# Tuning a nanobody against a RelE/ParE family toxin

The target is a type II toxin-antitoxin system RelE/ParE family toxin from Sedimentibacter sp.

Target sequence: MTMKISILRLAKDDLKEIHIHLSGFGEKPSEKFRESFKKFCTNVKDNPPMYGQYKYNPVYRKAVILYDYLIFYQVDEDNNTVKIYRVLHGKRNTENFI

Starting nanobody, numbered sequentially rather than by an antibody scheme: QVQLVESGGGLVQAGGSLRLSCVVSGSTEYVLQMGWYRQAPGKQRELVAAILIDGTTNYVDSVKGRFTISKDNAKKTVYLQMNSLKPEDTADYFCNLFKVGRTITNVWGQGTQVTVSS

This is the structural model for those sequences.
């Protein structure tokens, strides 16, 4: 059965902000990002655990896509759904686990 | 600032029950997950139970069917109902928030000790 993609509210907001940000550099960067995100969705539909578990919270998996954007997602096998929680720029978000 | 205050730990006989509570104060903006971790002496801290922002729950296999995580949004409180306790459940239990905003971080409580005697 094909996996469903569910983009949660914070991730939808993230994607809107990324679109605005990248559009400031022209249409091509935003277009390339959308294609990279589409490819990520195709990949996780076919192989949900394709990207590794996040070191600091193994409930989530973390993918890195074009322009160093991080995607935090969770595979909900019971509902046949890949849930996308956040999409963040890796260099603009600081990890603090000490 | 976010603060977490645990309560409900203690000494209990094997087969008994305890209910842990964690009262959350401060801003919960960008919190993706609330949960409970535990750490026994000489072991690494491990996730016990989590409740995600969308209501999904996760449990480590060793507690499935015995422990139940829940929350009360009105009281800003996360609960861990612990039934059929075993000596191997003995540990310091920590309430946790996983935040993913400008900073990706865990927020920890001080911990509450659970000791299960045979």
């Amino acid at each position: 059965m094909t996996m469903k993609i569910s983009i949660l509210r914070l991730a939808k907001d993230d994607l809107k902000e990324i679109h605005i940000h990248l559009s400031g550099f022209g249409e091509k960067p935003s277009e390339k990002f959308r294609e990279s995100f589409k490819k990520f969705c195709t990949n996780v539909k076919d192989n949900p655990p394709m990207y590794g578990q996040y070191k600091y919270n193994p409930v989530y998996r973390k993918a890195v896509i074009l322009y160093d954007y991080l995607i935090f997602y969770q595979v909900d096998e019971d509902n046949n759904t890949v849930k996308i929680y956040r999409v963040l720029h890796g260099k603009r978000n600081t990890e603090n686990f000490i | 600032q976010v603060q977490l205050v645990e309560s409900g730990g203690g000494l209990v006989q094997a087969g008994g029950s305890l209910r842990l509570s964690c009262v959350v104060s401060g801003s919960t903006e960008y919190v993706l997950q609330m949960g409970w971790y535990r750490q026994a002496p000489g072991k690494q801290r491990e996730l016990v139970a989590a409740i995600l922002i969308d209501g999904t729950t996760n449990y480590v296999d060793s507690v499935k069917g015995r422990f139940t995580i829940s929350k009360d949004n009105a009281k800003k409180t996360v609960y861990l109902q612990m039934n059929s306790l075993k000596p191997e459940d003995t540990a310091d239990y920590f309430c946790n928030l996983f935040k993913v905003g400008r900073t990706i971080t865990n927020v920890w409580g001080q911990g509450t000790q659970v000791t299960v005697s045979s």

All structures and changes in binding here come from computation, not measurement.

## 1. Val100Ser/Thr105Ser

Both substitutions fall in the binder's CDR3 loop. Val100 rests against target Phe72 and Arg86, while Thr105 hydrogen-bonds to the backbone of target Asn96.

The prediction for this mutant: binding is sharply down from the starting design, which remains the parent. No reliable binding geometry emerges, so contacts cannot explain the drop.

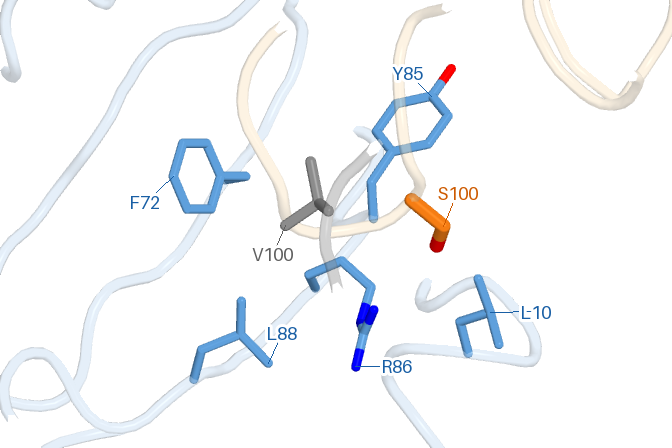
Val100Ser overlaid on the parent's pose, with the old side chain gray, the new one orange, and target residues including Phe72 and Arg86 blue. Here and below, any dashes link polar atoms that lie close in one sampled model; some don't hold up in repeat predictions, and the text doesn't count them.

## 2. Asp54Met/Thr105Asp

In CDR2, Asp54 forms a salt bridge with target Lys83 and a hydrogen bond with target Tyr85. Binder Thr105 lies against target Asn96.

These substitutions may leave the binder far less potent than the parent, according to the prediction. The mutant's placement is uncertain, but methionine cannot form a salt bridge, which plausibly contributes.

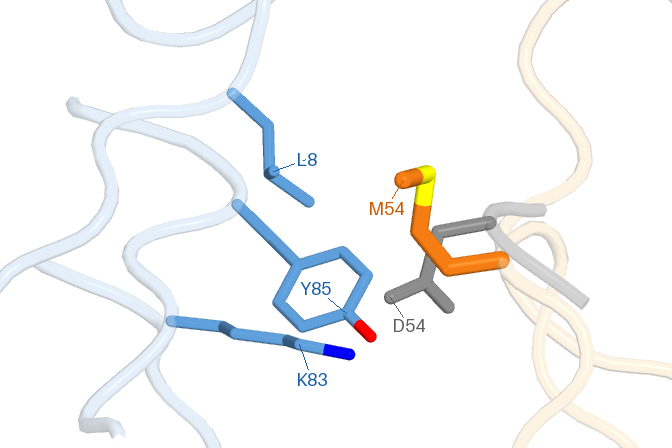
Asp54Met beside target Leu8, Lys83 and Tyr85.

## 3. Leu32Phe/Leu52Phe

Leu32, in CDR1, touches target Tyr60 and Arg86. Leu52, in CDR2, nestles among target Val59, Tyr60, Gln74 and Tyr85.

In the model, this mutant seems to bind much less strongly than the parent. It finds no convincing pose, perhaps because one or both rings are too bulky.

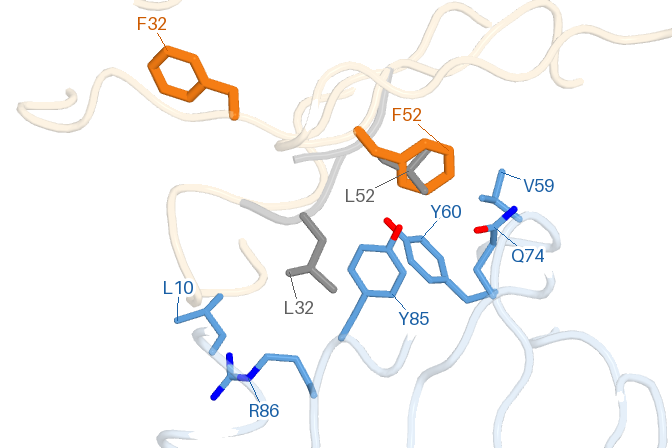
Leu32Phe/Leu52Phe overlaid on the parent's pose, near target Val59, Tyr60, Tyr85 and Arg86.

## 4. Phe98Ile/Ile104Glu

In CDR3, Phe98 contacts target Tyr54, Asn57 and Tyr60. Binder Ile104 touches target Tyr54, Phe72 and Glu95, and pairs backbone to backbone with target Thr94 and Asn96.

With both substitutions introduced, the predicted complex is about as tight as before, and the parent stays. Binder Ile98 keeps only target Tyr54, and Glu104 has no lasting partner. However, the nanobody shifts, and CDR1 gains contacts with target Tyr54, Arg86 and Leu88 that may offset the losses.

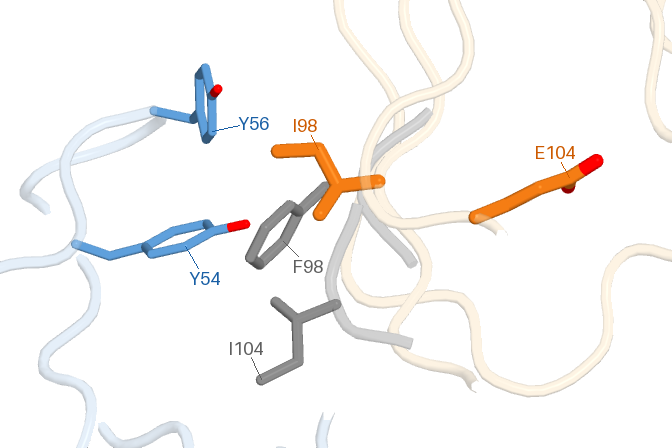
Phe98Ile/Ile104Glu near target Tyr54 and Tyr56, with the parent overlaid on the new pose.

## 5. Leu32Val/Gly101Lys

Binder Leu32 leans on target Tyr60 and Arg86, and Gly101 in CDR3 makes a backbone hydrogen bond to target Asn93.

What this pair does to predicted binding is weaken it greatly. The structure is uncertain, but valine may reach too little, or lysine may disfavor a loop shape that glycine allows.

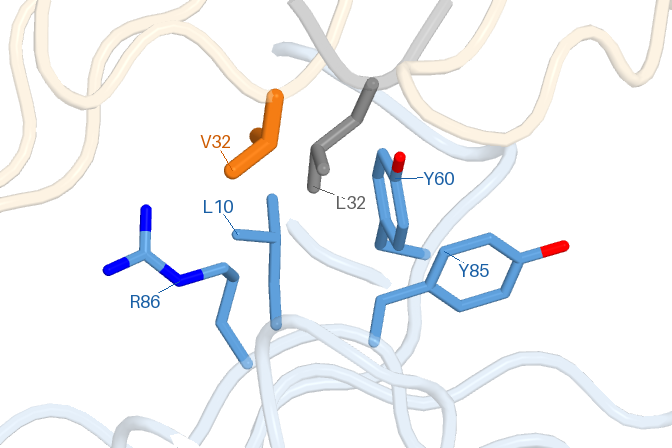
Leu32Val with target Tyr60, Tyr85 and Arg86.

## 6. Gln33Thr/Asn106Gln

Gln33, in CDR1, hydrogen-bonds to target Asn57 and touches target Val59 and Tyr60. Asn106, in CDR3, only grazes target Tyr56 and Asn96.

Here is the computed call: binding is up, and this mutant becomes the parent. Binder Thr33 hydrogen-bonds to target Tyr60. The longer Gln106 bonds to the backbone of target Tyr56 and lies against that residue and target Phe97. The added reach may outweigh contacts lost elsewhere in CDR3, though either substitution could be responsible.

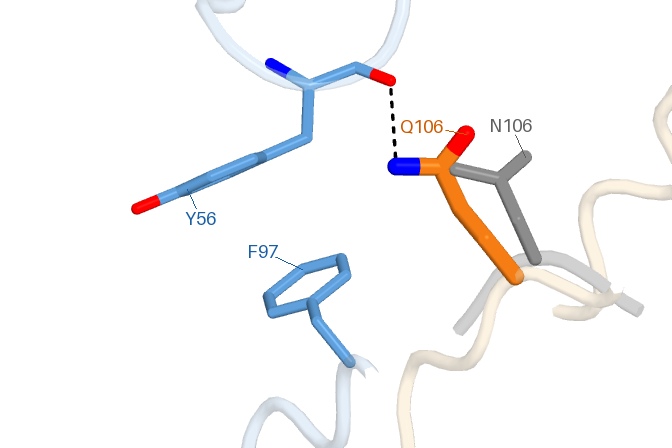
Asn106Gln beside target Tyr56 and Phe97.

## 7. Thr103Ser/Ile104Lys/Gln106Leu

In the new parent's CDR3, Thr103 brushes target Thr94 and Asn96, Ile104 sits against target Phe72, Leu88 and Glu95, and Gln106 bonds to target Tyr56.

Modelling suggests the trio may make a far less potent binder. No dependable pose results. Lysine brings charge to a largely nonpolar patch and leucine gives up side-chain hydrogen bonding, either of which could hurt.

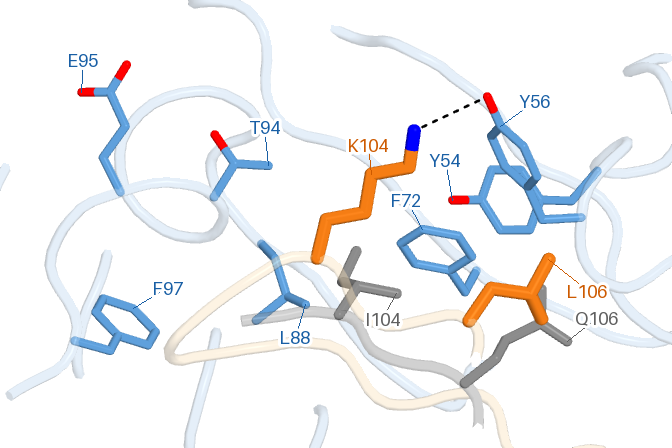
Ile104Lys/Gln106Leu near target Tyr56, Phe72, Leu88 and Phe97.

## 8. Val100Asp/Arg102His/Ile104Leu

Binder Val100 touches target Arg86 and Leu88, Arg102 makes a backbone hydrogen bond to target Asn93, and Ile104 meets target Phe72 and Leu88.

This mutant appears, in the prediction, to bind far more weakly than the parent. Its contacts cannot be trusted, although placing aspartate beside target Leu88 may be costly.

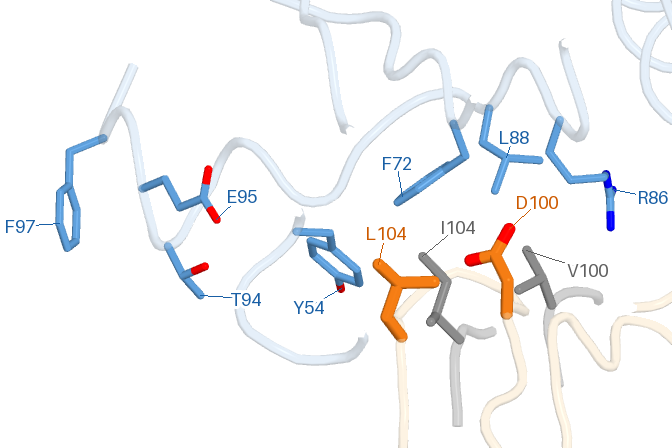
Val100Asp/Ile104Leu among target Phe72, Arg86 and Leu88.

## 9. Phe98Leu/Ile104Thr

Binder Phe98 meets target Tyr54, Asn57 and Tyr60, while Ile104 covers target Phe72 and Leu88.

When both are replaced, the modelled complex is much weaker, with no settled arrangement. Lost nonpolar surface may matter, but cannot be the whole story: mutant 4 changes the same positions and holds level in a shifted pose.

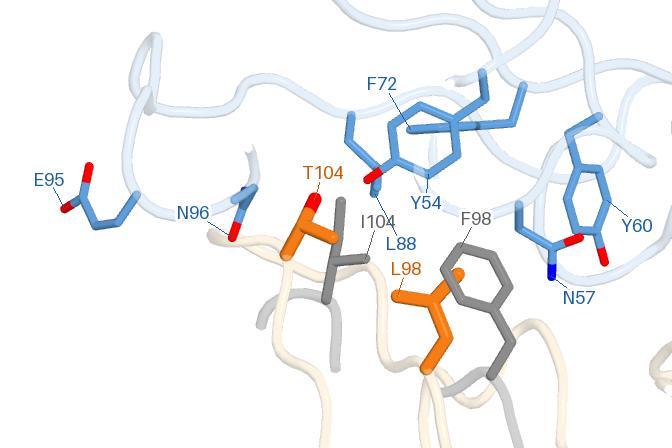
Phe98Leu/Ile104Thr with target Tyr54, Tyr60, Phe72 and Leu88.

## 10. Asp54Glu/Lys99Arg/Val100Ala

Binder Asp54 engages target Leu8, Lys83 and Tyr85. In CDR3, Lys99 has no persistent target contact, and Val100 touches target Arg86 and Leu88.

The predicted effect on binding is to strengthen it, and all three substitutions carry forward. Binder Glu54 keeps the salt bridge and hydrogen bond. Ala100 gives up packing but retains a backbone bond to target Arg86, while binder Gly101 and Arg102 regain backbone bonds to target Asn93 and Thr94. A smaller residue may let CDR3 settle, though no substitution is tested alone.

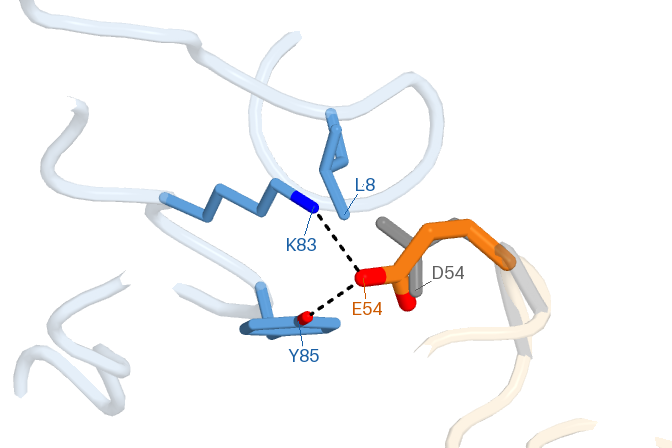
Asp54Glu beside target Leu8, Lys83 and Tyr85.

## 11. Thr33Ile/Ile104Phe

Binder Thr33 hydrogen-bonds to target Tyr60, and Ile104 is now surrounded by target Phe72, Leu88, Asn93, Glu95 and Phe97.

The call for this pair: predicted binding is steeply down. The model cannot place the mutant reliably. Isoleucine removes the hydroxyl at 33, and a ring at 104 may overfill its space.

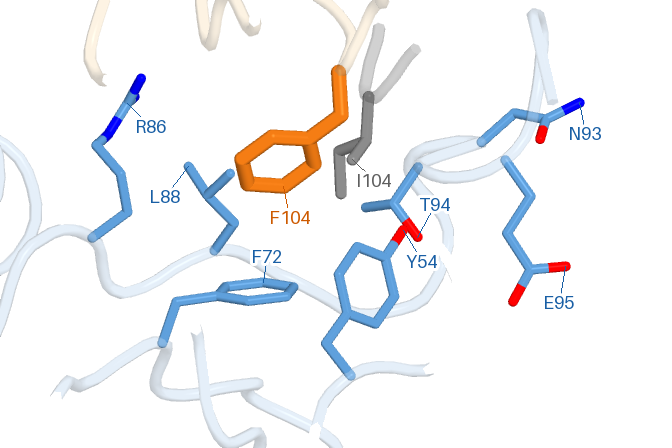
Ile104Phe among target Phe72, Leu88, Asn93 and Glu95.

## 12. Leu32Gln/Leu52Lys/Gln106Phe

The binder's Leu32 and Leu52 both touch target Tyr60, and its Gln106 rests on target Phe97.

These substitutions are expected to render the binder far less potent than the parent. No clear pose emerges, but polar side chains probably replace the leucines' hydrophobic packing poorly.

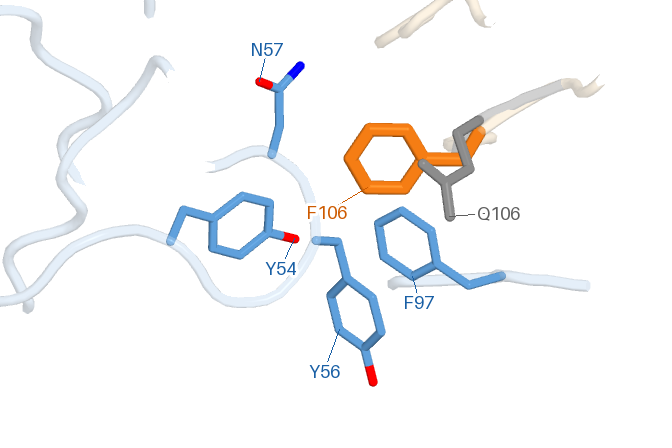
Gln106Phe overlaid on the parent's pose, near target Tyr56 and Phe97.

## 13. Thr28Ile/Asn58Lys

Thr28, in CDR1, makes no consistent contact with the target. Asn58, in CDR2, just skims target Val59 and Gln74.

It seems from the prediction that this mutant binds more strongly than the parent, which it replaces. Binder Ile28 still lacks a partner, but Lys58 lies against target Gln74, and Glu54 picks up target Leu8. Lysine's length may help, although an indirect effect of Ile28 remains possible.

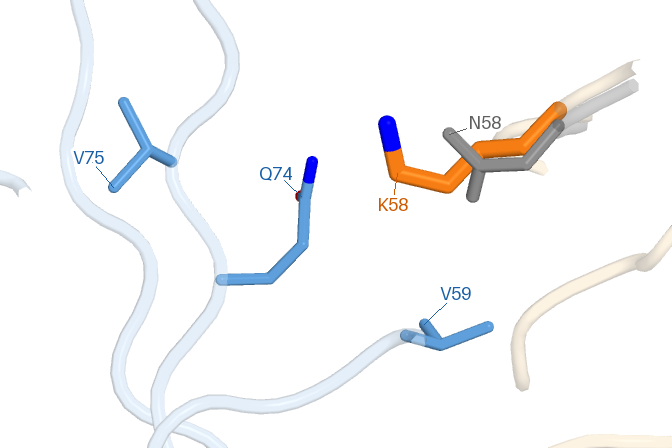
Asn58Lys with target Val59, Gln74 and Val75.

## 14. Thr33Tyr/Thr103Gln

Binder Thr33 touches and hydrogen-bonds to target Tyr60, while Thr103 hardly reaches target Thr94 and Asn96.

Once these substitutions go in, the computed complex is far weaker. Binder Tyr33 contacts target Asn57, Val59 and Tyr60, and Gln103 bonds to target Asn96. The hydrogen bond from position 33 disappears, however, as does binder Phe98's contact with target Phe97. Those losses may outweigh the new contacts.

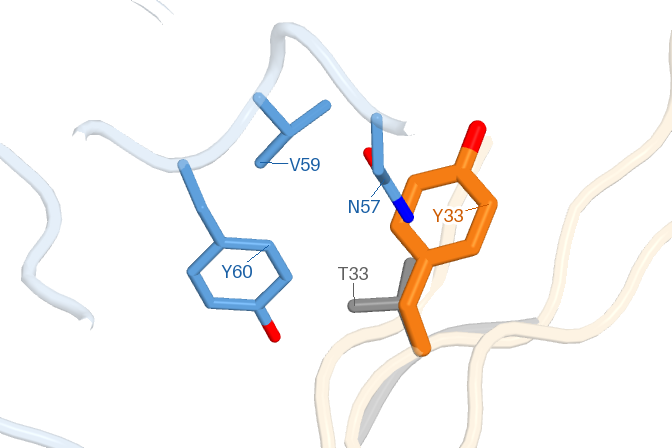
Thr33Tyr beside target Asn57, Val59 and Tyr60.

## 15. Leu32Pro/Ile104Val

Binder Leu32 makes a backbone hydrogen bond to target Tyr60, and Ile104 sits against target Phe72, Leu88 and Phe97.

What these substitutions do to modelled binding is weaken it severely, leaving the pose undetermined. Proline lacks a backbone NH and may distort CDR1, while valine may underfill the space at 104.

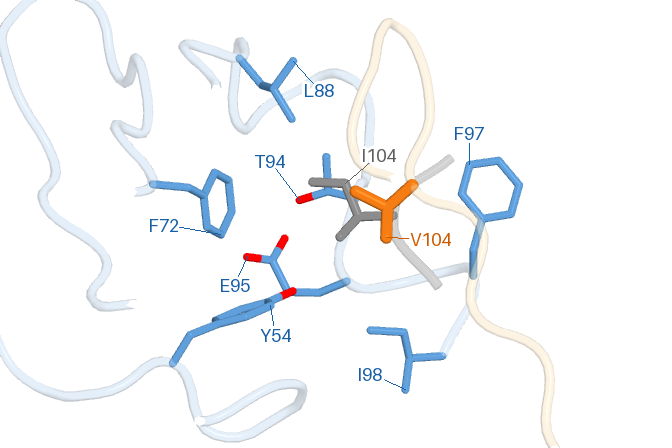
Ile104Val near target Phe72, Leu88 and Phe97.

## 16. Leu32Phe/Phe98Val

Binder Leu32 and Phe98 share target Tyr60 as a partner, and Phe98 also reaches target Tyr54, Asn57 and Phe97.

The computed verdict: binding is far below the parent's. There is no trustworthy structure to inspect, but enlarging one side chain and shrinking the other may spoil the fit around target Tyr60.

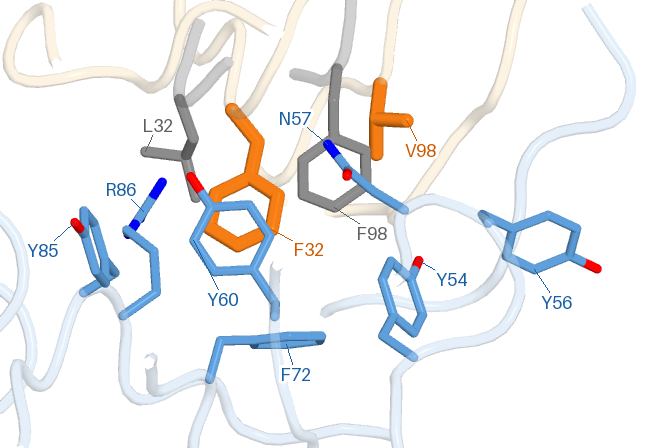
Leu32Phe/Phe98Val with target Tyr54, Asn57, Tyr60 and Arg86.

## 17. Ile53Lys/Thr56Asp

In CDR2, Ile53 rests on target Tyr85, and Thr56 hydrogen-bonds to target Lys83.

By prediction, this pair may make the binder much less potent, so the parent stays. Binder Lys53 loses the ring contact and only grazes target Leu10. Asp56 gains a salt bridge to target Lys83 but sits near target Asp76. Lost packing and repulsion between like charges probably cost more than the bridge returns.

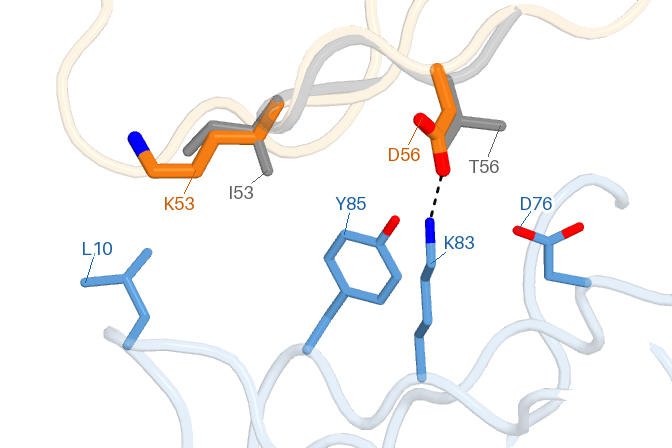
Ile53Lys/Thr56Asp with target Leu10, Asp76, Lys83 and Tyr85.

## What the predictions favor

The best design is mutant 13, carrying Thr28Ile/Gln33Thr/Asp54Glu/Asn58Lys/Lys99Arg/Val100Ala/Asn106Gln. It is predicted to bind far better than the starting nanobody, with a confidently modelled interface.

Final sequence: QVQLVESGGGLVQAGGSLRLSCVVSGSIEYVLTMGWYRQAPGKQRELVAAILIEGTTKYVDSVKGRFTISKDNAKKTVYLQMNSLKPEDTADYFCNLFRAGRTITQVWGQGTQVTVSS

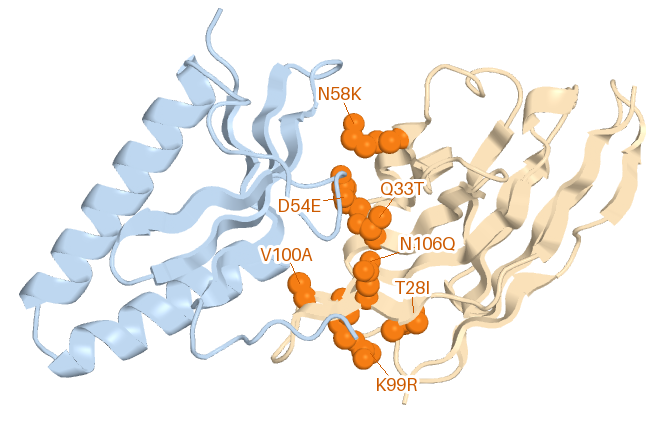
The final complex, with the target pale blue, the binder pale orange and side chains that differ from the start as orange spheres.

Because substitutions always come in groups, preferences at single positions are inferences. The predictions favor keeping the binder's hydrophobic core: Leu32 and Phe98 around target Tyr60, Leu52 and Ile53 on target Tyr85, and Ile104 against target Phe72, Leu88 and Phe97. No mutant that alters these improves.

Around that core, they favor polar side chains of suitable length: a compact threonine at 33 bonding to target Tyr60, an acid at 54 and a neutral hydroxyl at 56 for target Lys83, lysine at 58 reaching target Gln74, and glutamine at 106 on target Phe97. Alanine suffices at 100, in a CDR3 whose backbone pairs with target Thr94 and Asn96.

They generally disfavor resizing or charging the core, bulky residues at 33, removing the acid at 54, and adding negative charge near target Asp76.